Target, the addiction module toxin RelE from Candidatus Synechococcus spongiarum: MATGRRLEHSGEFERALQSFAKKDRRLREQVGKVLELRLQQGPGNDPKLQRVEGCPVFKTRIPAQGRGKRGGARVIYYCDHERLLPLFIYIKSKKENTNREDIGQIRNALQAAGLWPE

Starting design, a 94-residue minibinder: MRRPITYDEVLRRIEALERRARRAGDRGLLRFARALKRYLQELNQSVTMQDPEGRRRIKRRFARRFAAGGGPEAQALVRLIDRYVDKAVARMAR

Predicted starting complex, target first:
Amino acid sequence: MATGRRLEHSGEFERALQSFAKKDRRLREQVGKVLELRLQQGPGNDPKLQRVEGCPVFKTRIPAQGRGKRGGARVIYYCDHERLLPLFIYIKSKKENTNREDIGQIRNALQAAGLWPE
Amino acid sequence: MRRPITYDEVLRRIEALERRARRAGDRGLLRFARALKRYLQELNQSVTMQDPEGRRRIKRRFARRFAAGGGPEAQALVRLIDRYVDKAVARMAR
């Protein structure tokens, strides 16, 4: 453990990742590599998500694997000094940015983890 | 024992240099510090995207800017950025 930060899991994120990975076998590996880097090095210059009440929630790109047309994936994750919790995943070619429904799902995941401010 | 250097720790040191340069009215050092931030940001993105050619291109683009100037602290930060990136690249290659 390079920083003492734990990688935590969300059932919703894991189910979504499994669904996308059926169509892209390397996606799970690429998500794992990027999240491991963020776990060890922190969020870096990943953009911080708005409308989450100041929670440290960030977005990272996941590289496209041999397919420029896919546009790659994006992972939304919570990250503080103690944990990194992946929250949401989407494919850029199907969605430009997170919408109101996605923000609601992110809020629900944070609430379920006890991370949403009261 | 040494802990891994993080992006935020490197950025903090660059921002400290930037603040000192601003207070001193040292426009050249201020521009150097801002270039260090862009260098760190662009290189880190190239690591995430597993783009070694992009990383080489970024290093070439900034090389003239960092060839001289800034003083010992600023030059040490160039090397620190390179070390952070090398370690991040090695980790991604695992």

The site follows a target helix from E29 to Q41 into the loop from P43 to D46, and takes in nearby R61, I62 and P63. The binder meets it with helices 2 and 4 and residues near its N-terminus. All structures and binding effects described here are computed predictions, not measurements.

Does Q50L, in the loop after helix 2, make this a better or a worse binder?

Result: A far worse binder, by prediction. Binder Q50 hydrogen-bonds to target Q30, which a leucine side chain cannot do. Losing that bond may matter, but the variant cannot be placed reliably on the target, so the cause is uncertain.

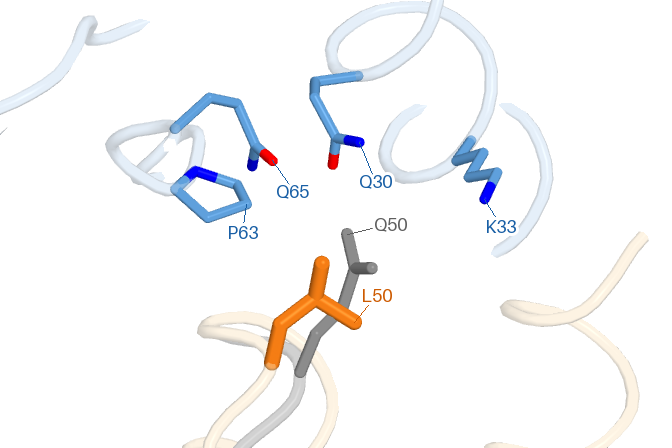
Q50L overlaid on the earlier pose, with the old side chain gray, the new one orange, and target Q30, K33, P63 and Q65 blue. Only one of the repeated predictions is pictured each time, with dashes for its possible hydrogen bonds; the text goes by what most predictions agree on, which may be fewer bonds.

Is M49K, in helix 2, bad news for binding?

Result: Yes, predicted binding weakens. Binder M49 rests against target R61 and P63. Lysine would bring a positive charge close to the arginine, a plausible penalty, though there is no dependable pose to check this against.

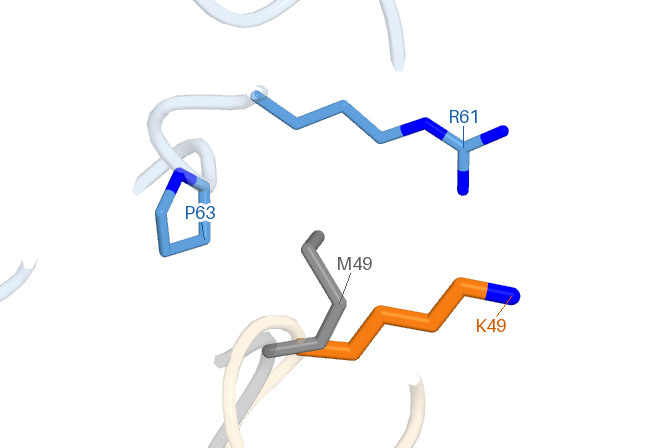
M49K beside target R61 and P63.

What's the likely effect of N44S, also in helix 2?

Result: A large predicted loss in binding. Binder N44 hydrogen-bonds to target N45, and serine may be too short to reach it. How this variant would sit is unclear. The starting design remains the running best.

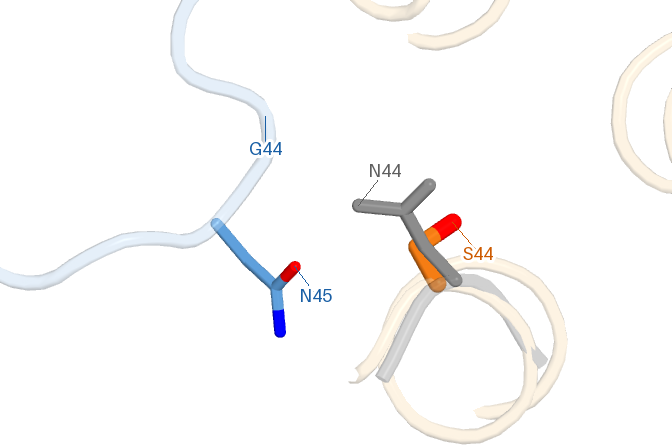
N44S overlaid on the earlier pose, with target G44 and N45.

What's the verdict on R91I, in helix 4: tighter, looser or the same?

Result: Much tighter, as modelled. Binder R91 forms a salt bridge with target E36 and leans on Q40. Isoleucine gives up the charge pair and packs against target E36, L37, Q40 and Q41. Covering the leucine and the carbon stems of its polar neighbours seems to be worth more than the salt bridge. R91I is carried forward.

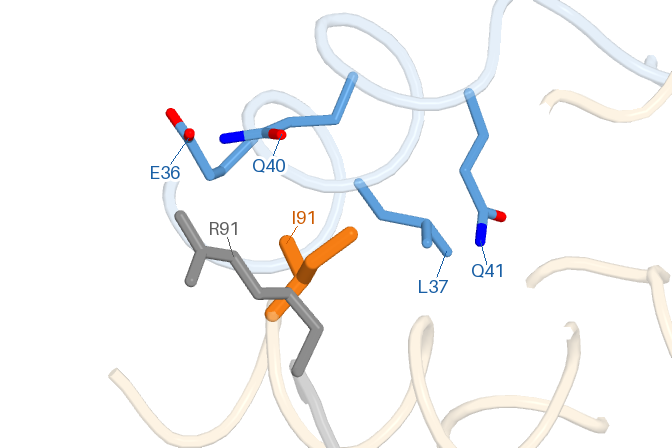
R91I with target E36, L37, Q40 and Q41.

Is the binder better or worse with K87L, one turn back along helix 4?

Result: Better, by prediction. Both lysine and leucine only graze target Q41, so direct contact does not explain the gain. Elsewhere, the backbones of binder I5 and Y7 gain hydrogen bonds to that glutamine, while binder Y84 loses its hydrogen bond to it and I91 its packing. K87L joins R91I in the running best.

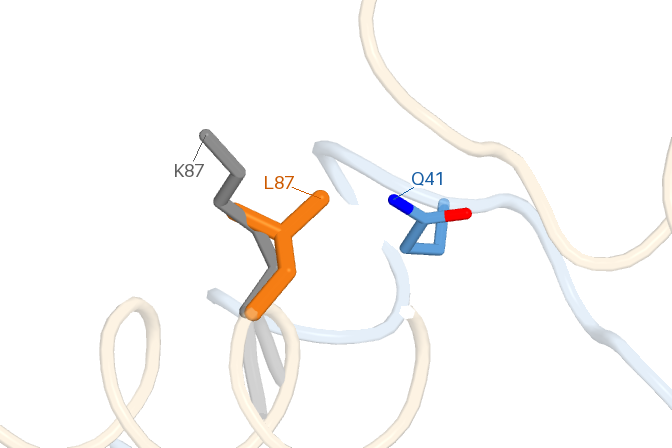
K87L near target Q41.

Would Y84H, in helix 4, be bad news?

Result: Yes, binding is expected to weaken. Binder Y84 packs against target Q41, whereas the smaller histidine hydrogen-bonds to it. Hydrogen bonds disappear elsewhere, from binder I5 to target Q41 and from binder Q41 and N44 to target N45. The new bond apparently fails to make up for these losses.

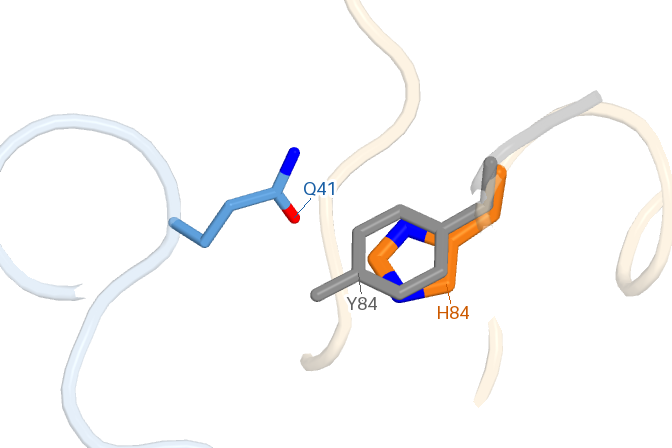
Y84H beside target Q41.

What is A88V, in helix 4, likely to do?

Result: A large loss in binding is predicted. Binder A88 sits against target L37. Valine touches both L37 and target Q41, but binder Y84 no longer packs on that glutamine, nor binder I91 on target E36. The branched side chain probably acts as a wedge where the helices come close.

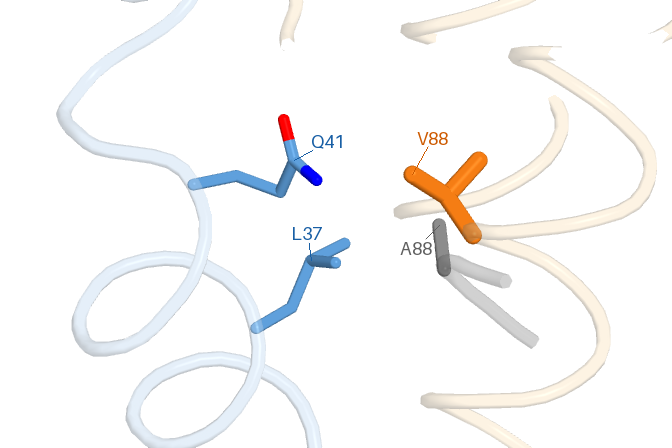
A88V with target L37 and Q41.

Tighter, looser or the same: how does Q50L fare in the binder carrying K87L/R91I?

Result: Tighter, in the prediction. Here binder Q50 lies against target V34 and P63, rather than bonding to Q30 as it does in the starting design. Leucine finds no lasting target contact, and the pose shifts. Binder T6 now packs on target Q41 and binder N44 on target N45, while the Y7 backbone switches its hydrogen bond to the backbone of target Q41. Binder I5 loses its bond to target Q41, and binder Q41 its packing on target N45.

The benefit therefore looks indirect, and it shows that one substitution can have opposite effects in different backgrounds. The running best now carries Q50L/K87L/R91I.

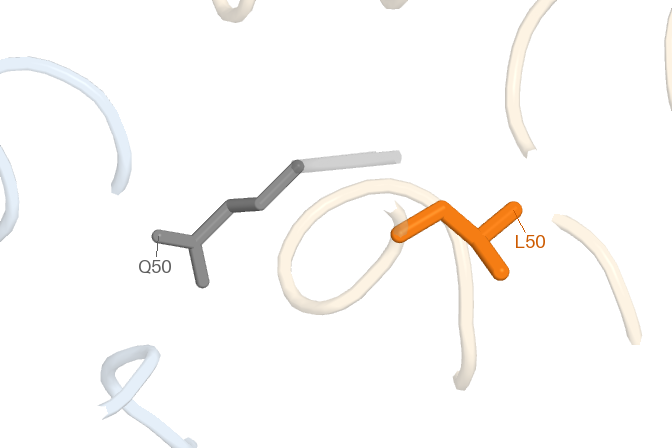
Q50L with the old binder overlaid on the new pose and no target residue close enough to draw.

Does Y84I give a better or a worse binder?

Result: A worse one, as computed. In the running best, binder Y84 packs on target Q41 and hydrogen-bonds to it through both backbone and side chain. Isoleucine retains only the packing. Binder Q45 gains hydrogen bonds to target N45, but binder N44 loses one to target R38, and binder M92 comes away from target L37.

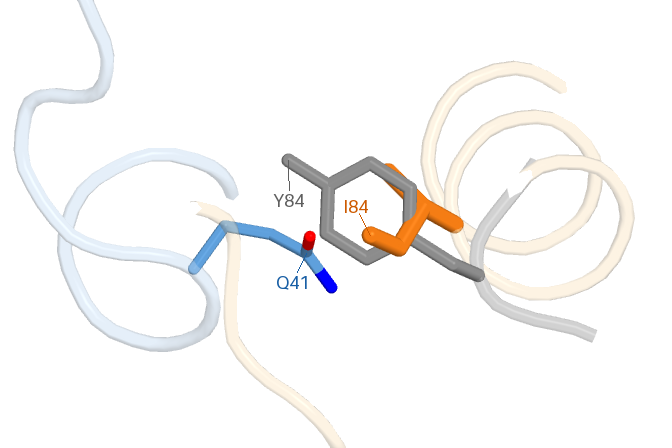
Y84I beside target Q41.

Is Y84L bad news for the binder?

Result: Yes, modelled binding falls. Leucine keeps the packing and backbone bond to target Q41, but has no polar group for the side-chain bond. The same links to target R38 and L37 go as with isoleucine. New packing of binder L87 on target Q41 and a salt bridge from binder R94 to target E36 apparently do not compensate.

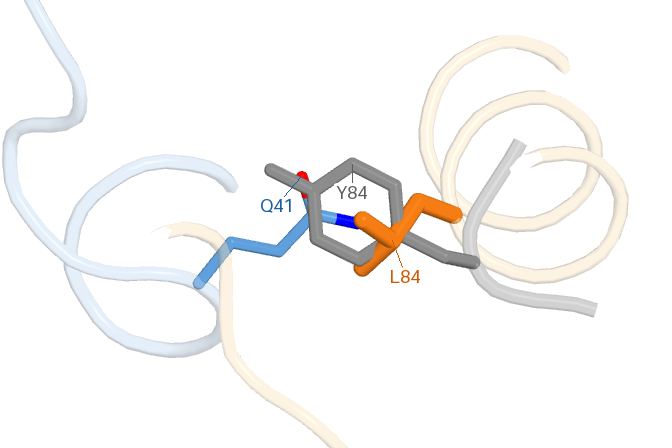
Y84L beside target Q41.

What's the likely effect of M92Q, near the end of helix 4?

Result: No real change in predicted binding. Binder M92 lies across target K33, V34 and L37. Glutamine keeps the packing and backbone bond to K33 and adds a hydrogen bond to that residue's backbone, but leaves V34 and L37. The polar gain may offset the hydrophobic loss. The running best keeps methionine.

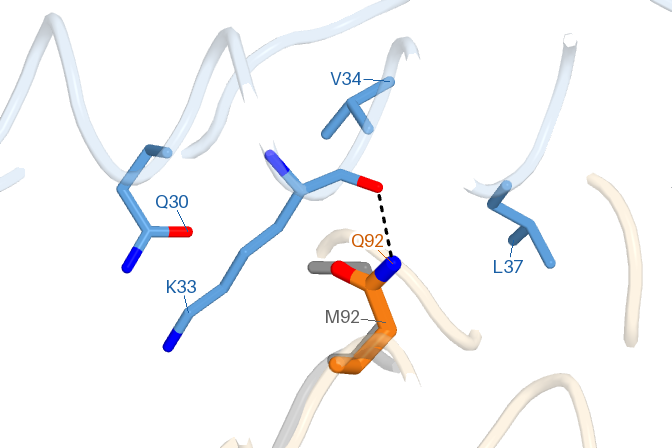
M92Q with target Q30, K33, V34 and L37.

And the verdict on Y84S: tighter, looser or the same?

Result: Far looser, by prediction. Serine scarcely reaches target Q41, which tyrosine both covers and bonds to. Other contacts rearrange: binder T48 gains a hydrogen bond to target R38, for instance, while binder Q41 and N44 lose backbone bonds to target N45 and R38, respectively. With the smallest replacement giving the steepest drop, bulk appears to matter at position 84.

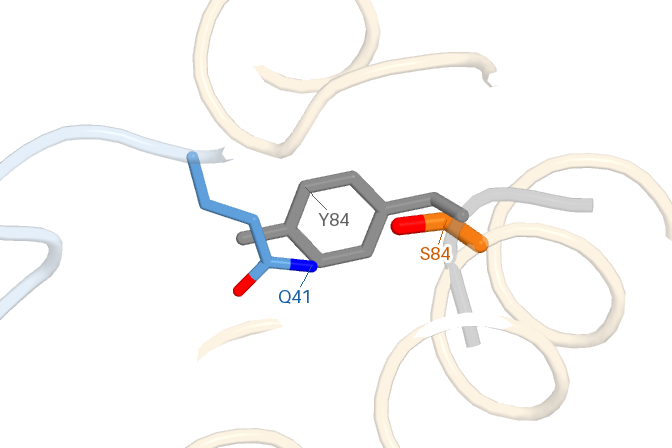
Y84S beside target Q41.

Does A88H turn this into a better or a worse binder?

Result: A much worse binder, as modelled. Histidine still meets target L37, as alanine does, but binder M92 loses its contact with that leucine. As with valine, a larger residue at 88 seems to push its neighbours off the target.

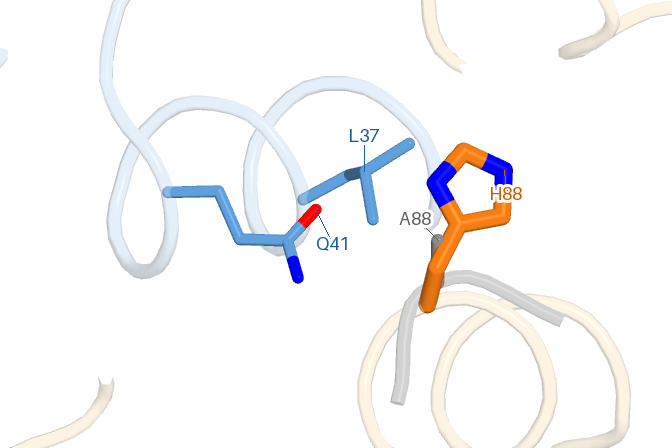
A88H with target L37 and Q41.

Does I91H spell bad news for binding?

Result: Yes, the predicted loss is large. Binder I91 nestles among target K33, E36, L37 and Q40. The histidine variant has no trustworthy pose, but its poor showing, like arginine's, suggests that this patch prefers a nonpolar side chain.

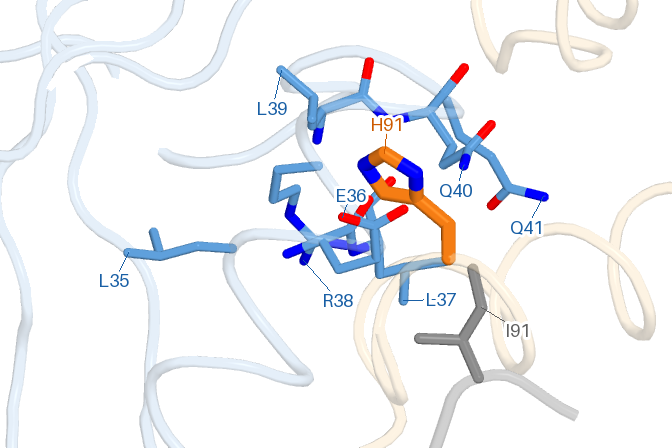
I91H overlaid on the earlier pose, with target residues L35 through Q41.

What is likely to come of R94E, at the binder's C-terminus?

Result: Binding is expected to stay about the same. Binder R94 bonds to target K33 through its backbone. Glutamate only brushes target E29 and K33, while binder T48 gains a hydrogen bond to the backbone of target R61. Charge seems to count for little at this end, and the substitution is not kept.

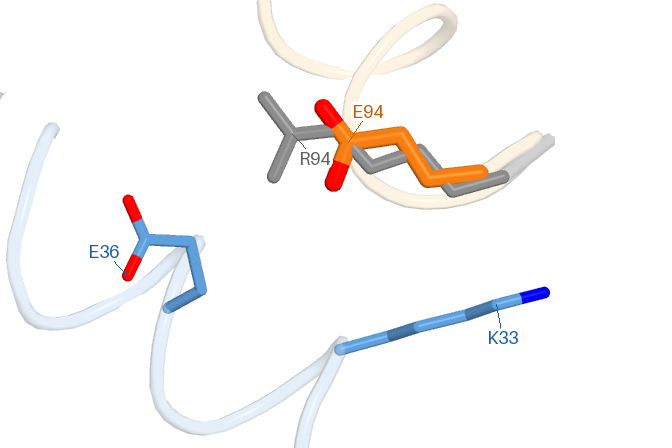
R94E with target K33 and E36.

Is binding tighter, looser or the same with Q45W, in helix 2?

Result: Looser, as computed. Binder Q45 makes only glancing contact with target N45 and R61, and tryptophan merely skims R61. Binder N44 loses its backbone and side-chain hydrogen bonds to target R38, so the large ring may disturb its neighbour while adding little packing itself.

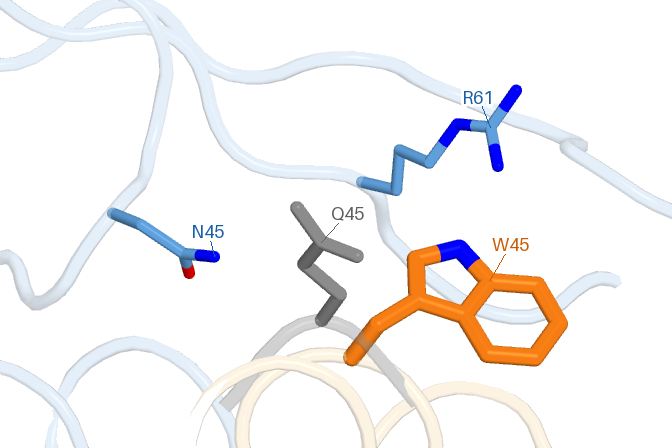
Q45W with target N45 and R61.

The overall best design carries Q50L/K87L/R91I. It is predicted to bind far better than the start, with a confidently modelled interface.

Its sequence: MRRPITYDEVLRRIEALERRARRAGDRGLLRFARALKRYLQELNQSVTMLDPEGRRRIKRRFARRFAAGGGPEAQALVRLIDRYVDLAVAIMAR

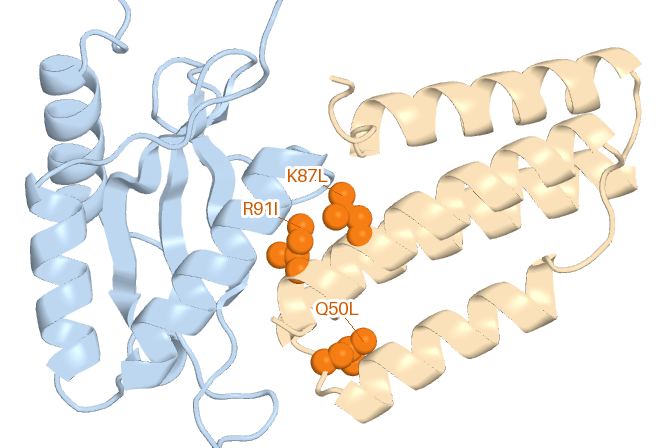
The whole final complex, with the target pale blue, the binder pale orange and the side chains changed by Q50L/K87L/R91I as orange spheres.

What does this target want from a binder?

The predictions favor close, nonpolar packing around target L37. That means isoleucine at binder position 91, in preference to arginine or histidine, and a small alanine at 88, where valine and histidine are both very costly. Against target Q41 they favor tyrosine at 84, which offers bulk and hydrogen bonding together and outperforms histidine, isoleucine, leucine and serine.

On binder helix 2, they favor N44 over serine for bonding to target R38 and N45, and M49 over lysine against target R61, I62 and P63. Tryptophan at binder position 45 is best avoided, while positions 92 and 94 tolerate the substitutions tried. Leucines at 87 and 50 appear to help indirectly, and the one at 50 is favored with K87L/R91I in place but strongly disfavored in the starting design.